# Substitutions in a minibinder against a gene transfer agent family protein

The surface this binder covers is a largely helical face of a gene transfer agent family protein from *Cypionkella* sp. Alanine, isoleucine, leucine and methionine form a nonpolar patch there, bordered by a short loop on one side and by asparagine, aspartate and serine on the other.

Target sequence: MPDKISHRGFFGTTDYTFCLTDEMLTELEHITGQGIGAIYATFIAGQFAADSLREIIRLGMIGGGASPEYSLRKVQAYATNRPLGELMALALNILDARWSGVADDAQLAEAAATGDLAAALQVPA

Starting minibinder, 89 residues: SARNTKGRTREEVAADVIRLRGLLALVEDPELILRVKLEVLQQIIEEGSDLLRNNPGKHPRELAETIAMAKRLRREVLREVREAARRSQ

Folding the sequences together gives this model.
């Protein structure tokens, strides 16, 4: 499992690992008809389709190691006809893990030891 | 990006402000990672400022407050990032 592009988050009743692997990204772009850059931008702006939110969670779950059947059941149970608010943060975290990568504890500790943490967490102006 | 909001109706601007206020609420979700909080806050500030500049007399009173809150929250998130870095030393 590629730790640097995975997000661990709560969904439904427990924590899962989510990962938009290359295969899952290809599927997401096919399903939505949008490139990943456009998908990310629409989520940051709050202008996404609810189906896109569900697909990010489902495909992220598959990329994180769950079977397609299990993942579909969980999305049907916990992301269908449910308030979308809590799911927005999860979907954005999954997208950003693939978009930006996730610093692990070792990377943060190394950056802190060298005083380079601002560069490691660089925020666009 | 919704940087150019000229020519929108009063109803469209109102809907945009509702959406931006929803994004403010999202930023307060403790599960949202700090890097994403900063991206969302920047979107609110940029789009909100464009709405304010390009739609005089059409925007609800809450728009200026929404921008100000986003700027304040951005400073708080940046402070949190620096504190997390300090604790990792």
């Amino acid at each position: 499992m590629p730790d640097k592009i995975s997000h661990r988050g709560f969904f439904g009743t427990t924590d899962y690992t989510f990962c938009l692997t290359d295969e899952m990204l290809t599927e997401l772009e096919h399903i939505t008809g949008q490139g990943i850059g456009a998908i990310y931008a629409t989520f940051i702006a709050g202008q996404f389709a609810a189906d896109s939110l569900r697909e990010i969670i489902r495909l992220g779950m598959i990329g994180g190691g769950a079977s397609p059947e299990y993942s579909l059941r969980k999305v049907q149970a916990y992301a269908t006809n449910r308030p979308l608010g809590e799911l927005m943060a999860l979907a954005l975290n999954i997208l950003d893990a693939r978009w930006s990568g996730v610093a692990d504890d070792a990377q943060l500790a190394e950056a802190a030891a060298t005083g380079d943490l601002a560069a490691a967490l660089q925020v666009p102006a | 990006s919704a940087r150019n909001t000229k020519g929108r109706t009063r109803e469209e601007v109102a809907a945009d402000v509702i959406r931006l206020r929803g994004l403010l609420a999202l930023v307060e979700d403790p599960e949202l990672i700090l890097r994403v909080k900063l991206e969302v806050l920047q979107q609110i500030i940029e789009e909100g400022s464009d709405l304010l500049r390009n739609n005089p007399g059409k925007h609800p009173r809450e728009l200026a407050e929404t921008i100000a809150m986003a700027k304040r929250l951005r400073r708080e998130v940046l402070r949190e990032v620096r504190e997390a870095a300090r604790r990792s030393q």

The binder's first helix reaches target A45 to Q47 and M88 to L92. The following loop and second helix run alongside target A89 to S100 and return to I44 and A45.

All structures and effects described here are computed, and none has been confirmed by experiment. Each candidate is compared with the parent sequence, the best design up to that point. Substitutions always refer to the binder.

## Candidate 1: R3F

The predicted effect of R3F is strongly negative. Binder R3 sits in a loop near the N-terminus and has no lasting contact with the target, yet with phenylalanine there the complex cannot be modelled reliably. The contacts do not explain the loss.

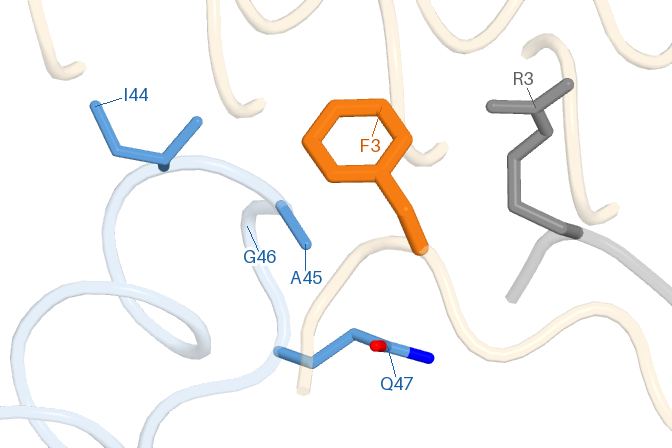
R3F overlaid on the parent's pose near target I44 to Q47, with the old side chain gray, the new one orange and target residues blue. In every panel, a dashed line is a polar contact in that particular model; the text follows the consensus of the predictions, so the two can differ.

## Candidate 2: E31L

E31L comes out far behind in the prediction. Binder E31, in the loop between the first two helices, hydrogen-bonds to target N93 through its backbone. Leucine has the same backbone atoms, but no dependable binding mode emerges. A polar side chain may suit this loop better.

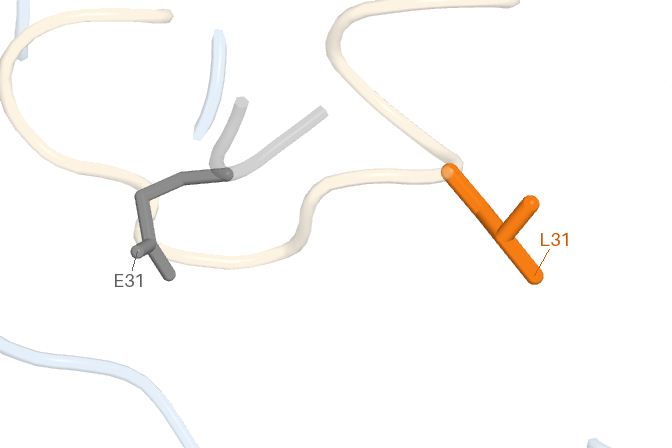
E31L overlaid on the parent's pose, with no target residue near enough to show.

## Candidate 3: L23F and E39L

Together, L23F and E39L have a large negative predicted effect. Binder L23, in the first helix, rests against target A45, while E39, in the second, grazes target Y40 and I44. The candidate's placement is uncertain. Crowding by the ring or loss of the polar group could be responsible.

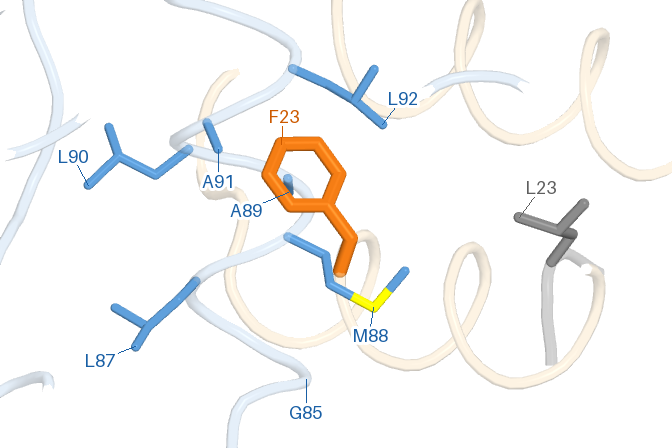
L23F overlaid on the parent's pose beside target G85 and L87 to L92.

## Candidate 4: L32S

L32S leaves the design far behind in the prediction. The binder's loop leucine lies against target A89 and L92, and with serine no convincing complex forms. A small, polar side chain probably leaves this nonpolar patch poorly covered.

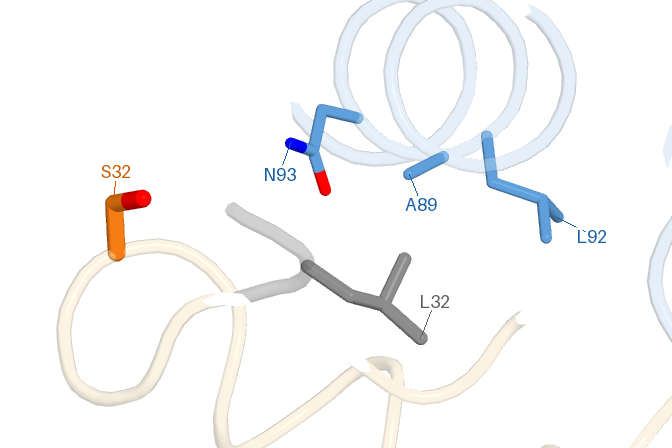
L32S overlaid on the parent's pose near target A89, L92 and N93.

## Candidate 5: A85V and S88N

For A85V with S88N, the predicted effect is sharply negative. Both positions lie in the binder's third helix, and neither touches the target consistently in the parent. The candidate has no reliable placement, which the contacts cannot explain. Both new residues favor helices less than alanine does, so an effect on the fold is possible.

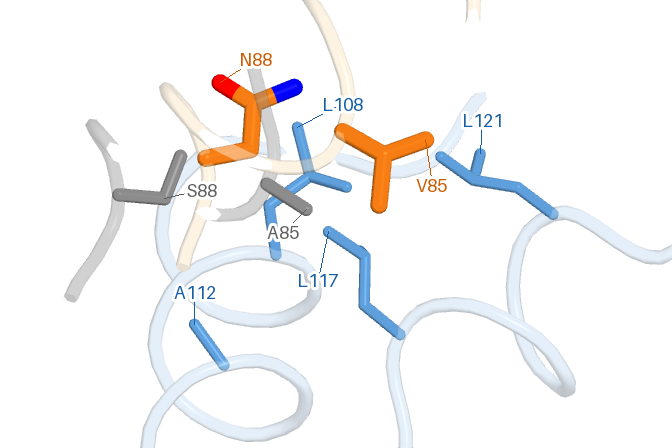
A85V and S88N overlaid on the parent's pose near target L108, A112, L117 and L121.

## Candidate 6: D29M and L32E

The pair D29M and L32E comes out far behind in the prediction. Both original loop residues touch target A89, and binder L32 also meets target L92. No trustworthy pose remains. A charge on this nonpolar patch is a plausible cause, though the methionine may contribute.

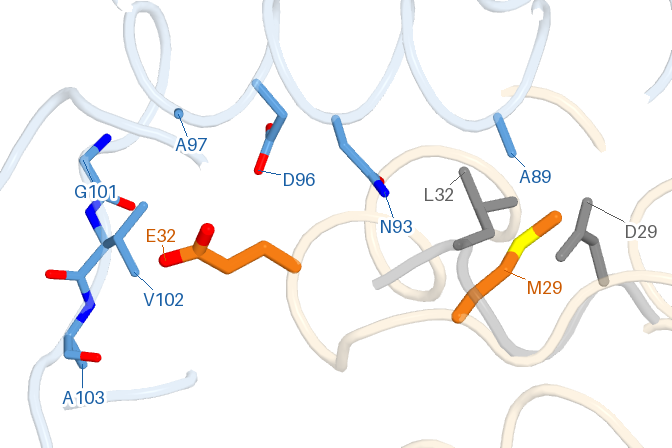
L32E and D29M overlaid on the parent's pose, with target residues including A89, N93 and D96.

## Candidate 7: R35D

R35D has a strongly negative predicted effect. From the binder's second helix, R35 forms a salt bridge with target D96 and a hydrogen bond with target S100. With aspartate, the binder finds no secure position. The shorter, oppositely charged side chain probably turns attraction to D96 into repulsion.

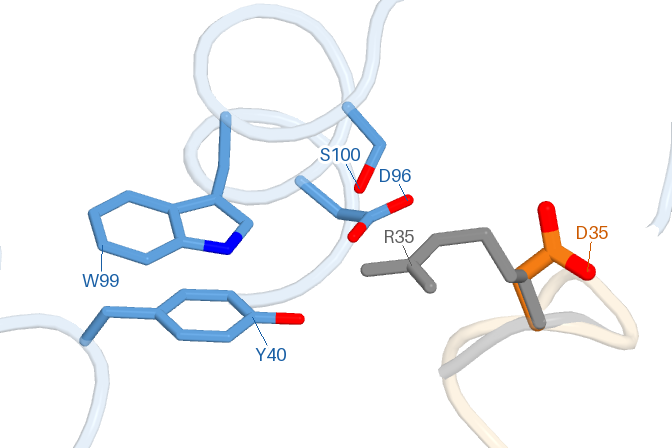
R35D overlaid on the parent's pose near target Y40, D96, W99 and S100.

## Candidate 8: R19H and Q42N

With R19H and Q42N, the design falls far behind in the prediction. In the binder's first helix, H19 keeps arginine's hydrogen bond to the target A45 backbone and its contact with G46, but misses Q47. In the second helix, N42 touches target V123, whereas glutamine had no regular partner. These modest differences do not account for so large a drop.

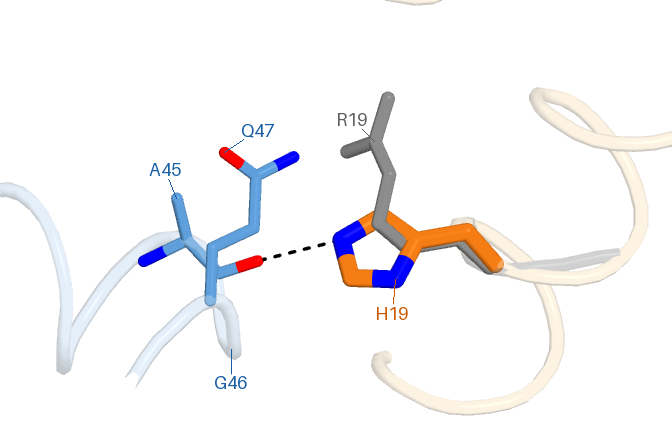
R19H beside target A45, G46 and Q47, with the parent overlaid on the new pose.

## Candidate 9: I33H and Q43S

The predicted effect of I33H with Q43S is positive. Binder I33, in the loop, lies against target N93 and D96 and hydrogen-bonds to N93 through its backbone. Histidine keeps that bond, touches target H7 and N93, and adds hydrogen bonds to H7 and D96. A polar ring plausibly suits these polar neighbors.

In the binder's second helix, S43 only brushes target I44 and A45, which glutamine covered more fully, while binder V40 now reaches I44. The gain cannot be assigned to either substitution alone. Both are carried forward in the new parent sequence.

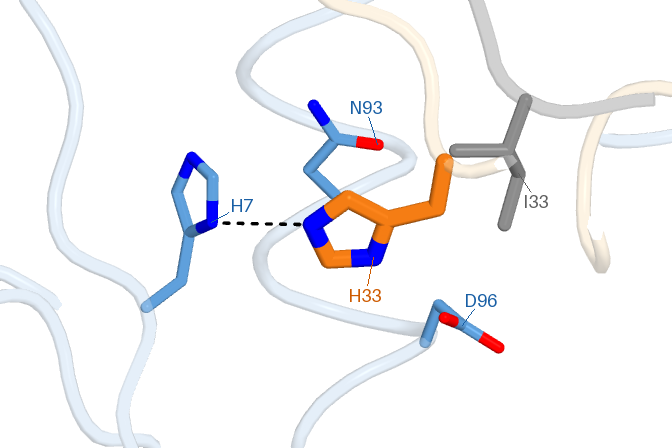
I33H beside target H7, N93 and D96.

## Candidate 10: L32E

On its own, L32E comes out far behind the new parent in the prediction. With glutamate replacing the leucine that meets target A89 and L92, the pose again becomes unreliable. As serine also fares badly, the inference is that this position needs nonpolar bulk.

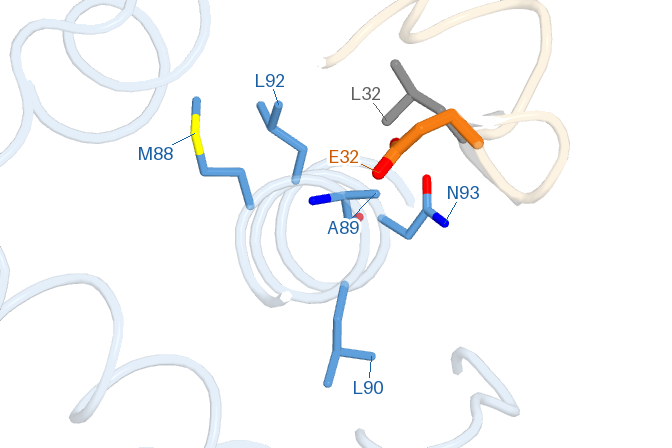
L32E overlaid on the parent's pose near target M88, A89, L90, L92 and N93.

## Candidate 11: E39Q

The predicted effect of E39Q is essentially neutral. Binder E39 touches target I44, and glutamine keeps that contact while also leaning on and hydrogen-bonding to target Y40. Removing the charge and gaining this bond bring no clear advantage, so the parent stays.

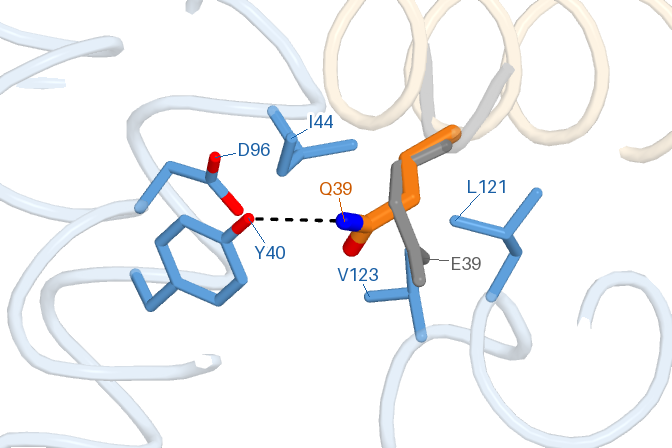
E39Q among target Y40, I44, D96, L121 and V123.

## Candidate 12: Q42M

Q42M comes out about level in the prediction. Binder Q42 scarcely reaches target V123, whereas methionine settles against target L117. The nonpolar pairing is reasonable but seems too peripheral to matter, and it is not kept.

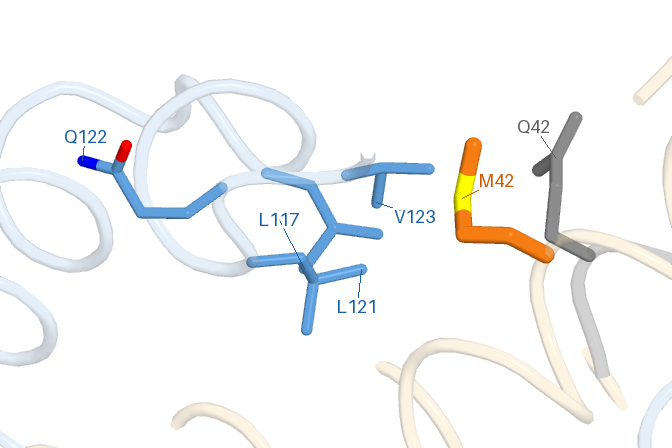
Q42M near target L117, L121, Q122 and V123.

## Candidate 13: V36F

For V36F, the predicted effect is large and negative. Binder V36, in the second helix, fits against target L92 and D96. With phenylalanine the arrangement of the complex is in doubt, probably because the ring needs more room than this site offers.

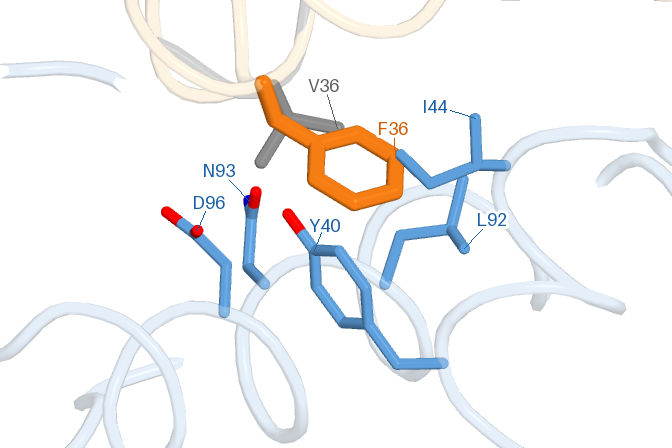
V36F among target Y40, I44, L92, N93 and D96.

## Candidate 14: E31D and S88A

E31D with S88A makes little predicted difference. Binder D31 preserves the backbone hydrogen bond to target N93, consistent with a loop position that accepts either acidic residue. In the third helix, A88 gives up the contact that serine makes with target D105 in this parent, apparently at little cost. Neither substitution is kept.

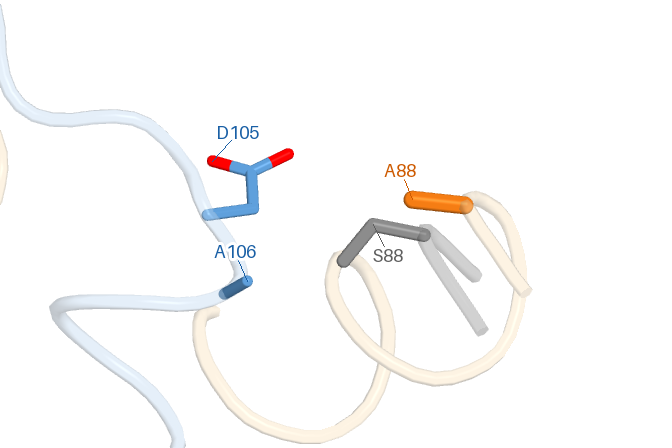
S88A near target D105 and A106.

## Candidate 15: H33I and E39V

Combining H33I and E39V puts the design far behind in the prediction, with no credible pose. Isoleucine cannot make the side-chain hydrogen bonds of binder H33 to target H7 and D96. Valine places a short, branched residue where binder E39 meets target I44. The starting design binds in the model with I33, so that reversion may not be the whole explanation.

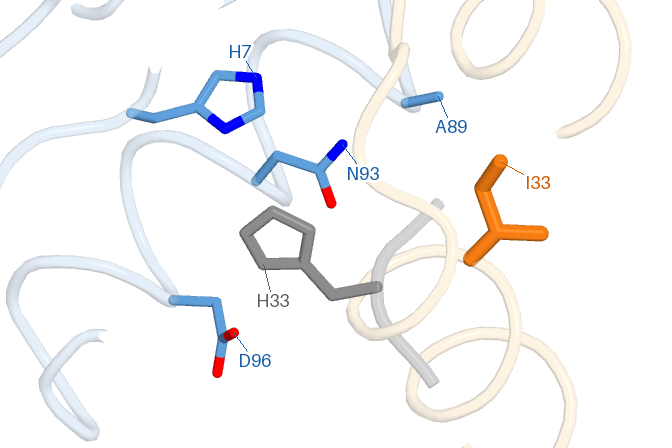
H33I overlaid on the parent's pose near target H7, A89, N93 and D96.

## Candidate 16: H33S

The predicted effect of H33S is negative. Binder S33 retains the backbone hydrogen bond to target N93, but histidine's side-chain contacts with target H7, N93 and D96 disappear and the binder shifts. Polarity alone seems insufficient here, and the size and reach of the ring probably matter.

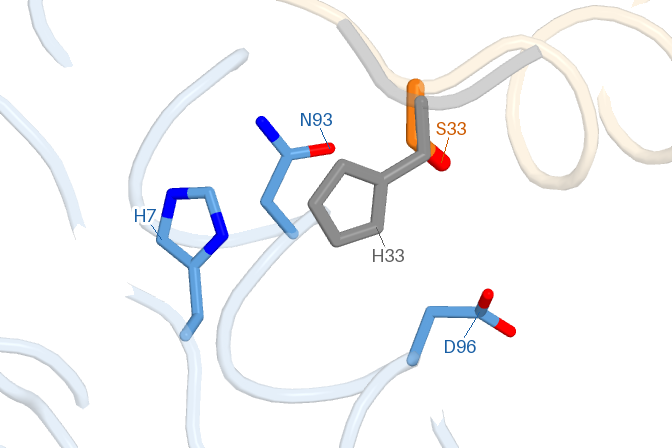
H33S beside target H7, N93 and D96.

## Candidate 17: R19I and L38E

R19I and L38E together come out far behind in the prediction, leaving the binding mode unresolved. Isoleucine cannot supply the side-chain hydrogen bond from binder R19 to the target A45 backbone. Binder L38, in the second helix, has no persistent target contact, but a charge there might disturb the binder's own packing. Either change could cause the loss.

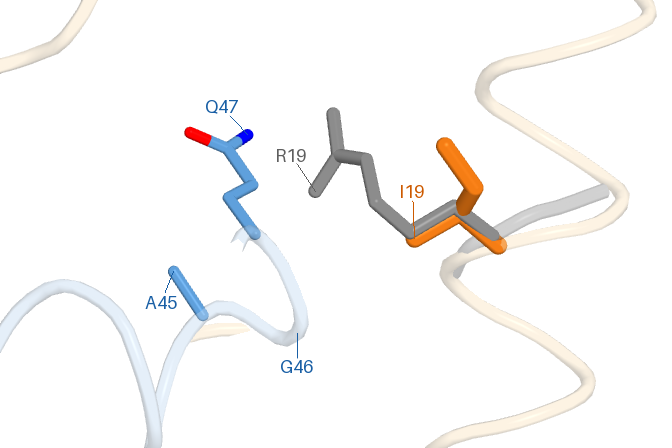
R19I overlaid on the parent's pose beside target A45, G46 and Q47.

## Candidate 18: L23H and V36I

The pair L23H and V36I has a negative predicted effect. Binder H23 keeps leucine's contacts with target A45 and G46 and adds hydrogen bonds to the backbone of target F43, I44 and G46. Binder I36 still meets target L92 and D96 and extends to Y40 and I44, while binder L26 gains contact with target L92. These additions do not explain the decline. Burying a polar ring, or crowding at position 36, may cost more than they return.

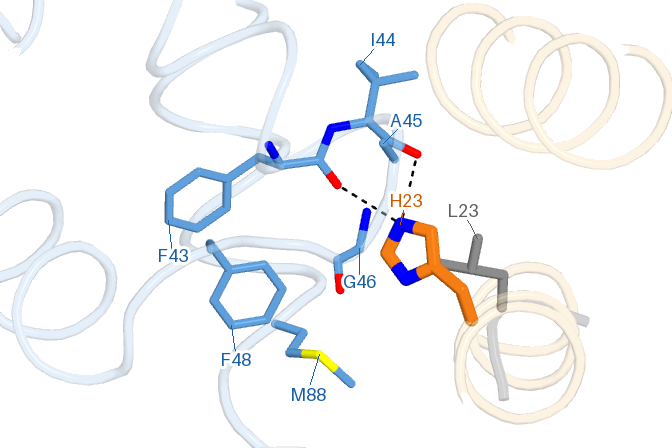
L23H beside target F43 to G46, F48 and M88.

## Candidate 19: E39K

E39K comes out ahead in the prediction. Where binder E39 touches target I44, lysine forms a salt bridge with target D96, hydrogen-bonds to Y40 and S100, and lies against L121 and V123. Since glutamine makes no clear difference, the gain probably comes from lysine's positive charge and reach, beyond simple removal of the acid.

The binder shifts, bringing its R35 against target A103 and its L38 against target L108. Binder H33 loses its hydrogen bonds to target H7 and D96, and R35 loses its bond to S100, so those bonds appear dispensable in this pose. E39K is carried forward.

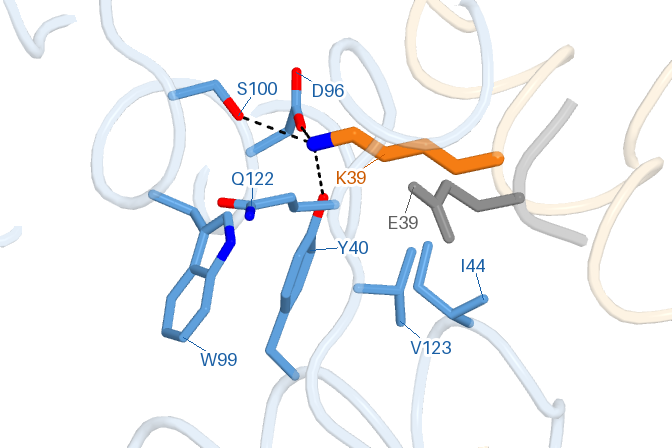
E39K among target Y40, I44, D96, W99, S100, Q122 and V123.

## What the target asks of a binder

The best design carries I33H, E39K and Q43S. It comes out far ahead of the starting design in the prediction, with a confidently modelled interface.

Final sequence: SARNTKGRTREEVAADVIRLRGLLALVEDPELHLRVKLKVLQSIIEEGSDLLRNNPGKHPRELAETIAMAKRLRREVLREVREAARRSQ

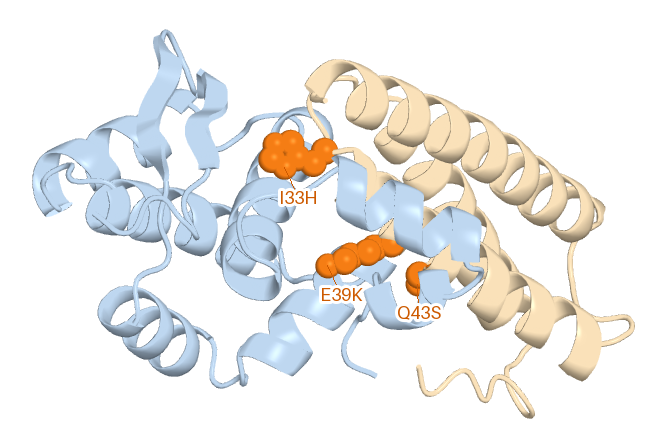
The whole final complex, with the target pale blue, the binder pale orange and side chains that differ from the start as orange spheres.

The predictions favor long, positively charged side chains at binder positions 35 and 39, both paired with target D96. Beside them, they favor a compact nonpolar contact, with binder L32 on target A89 and L92 and binder V36 on target L92 and D96. In the binder's loop, histidine at 33 reaches target H7 and N93, while the backbone at 31 and 33 bonds to N93. Either acidic residue appears acceptable at 31.

Binder R19 and L23 cover the region around target A45 and G46 and are sensible to retain, although both are changed only in pairs. Binder L38 and the third helix's L78, V81, A84 and A85 extend the interface over target D105, A106, L108, A109, L117 and L121, with their individual contributions unresolved.

The predictions argue against aspartate at binder position 35, serine or glutamate at 32, phenylalanine at 36 or 3, serine at 33 and leucine at 31. Extra contacts alone do not ensure a predicted gain. The favored binder matches charge to target D96 and fits the neighboring nonpolar patch without crowding it.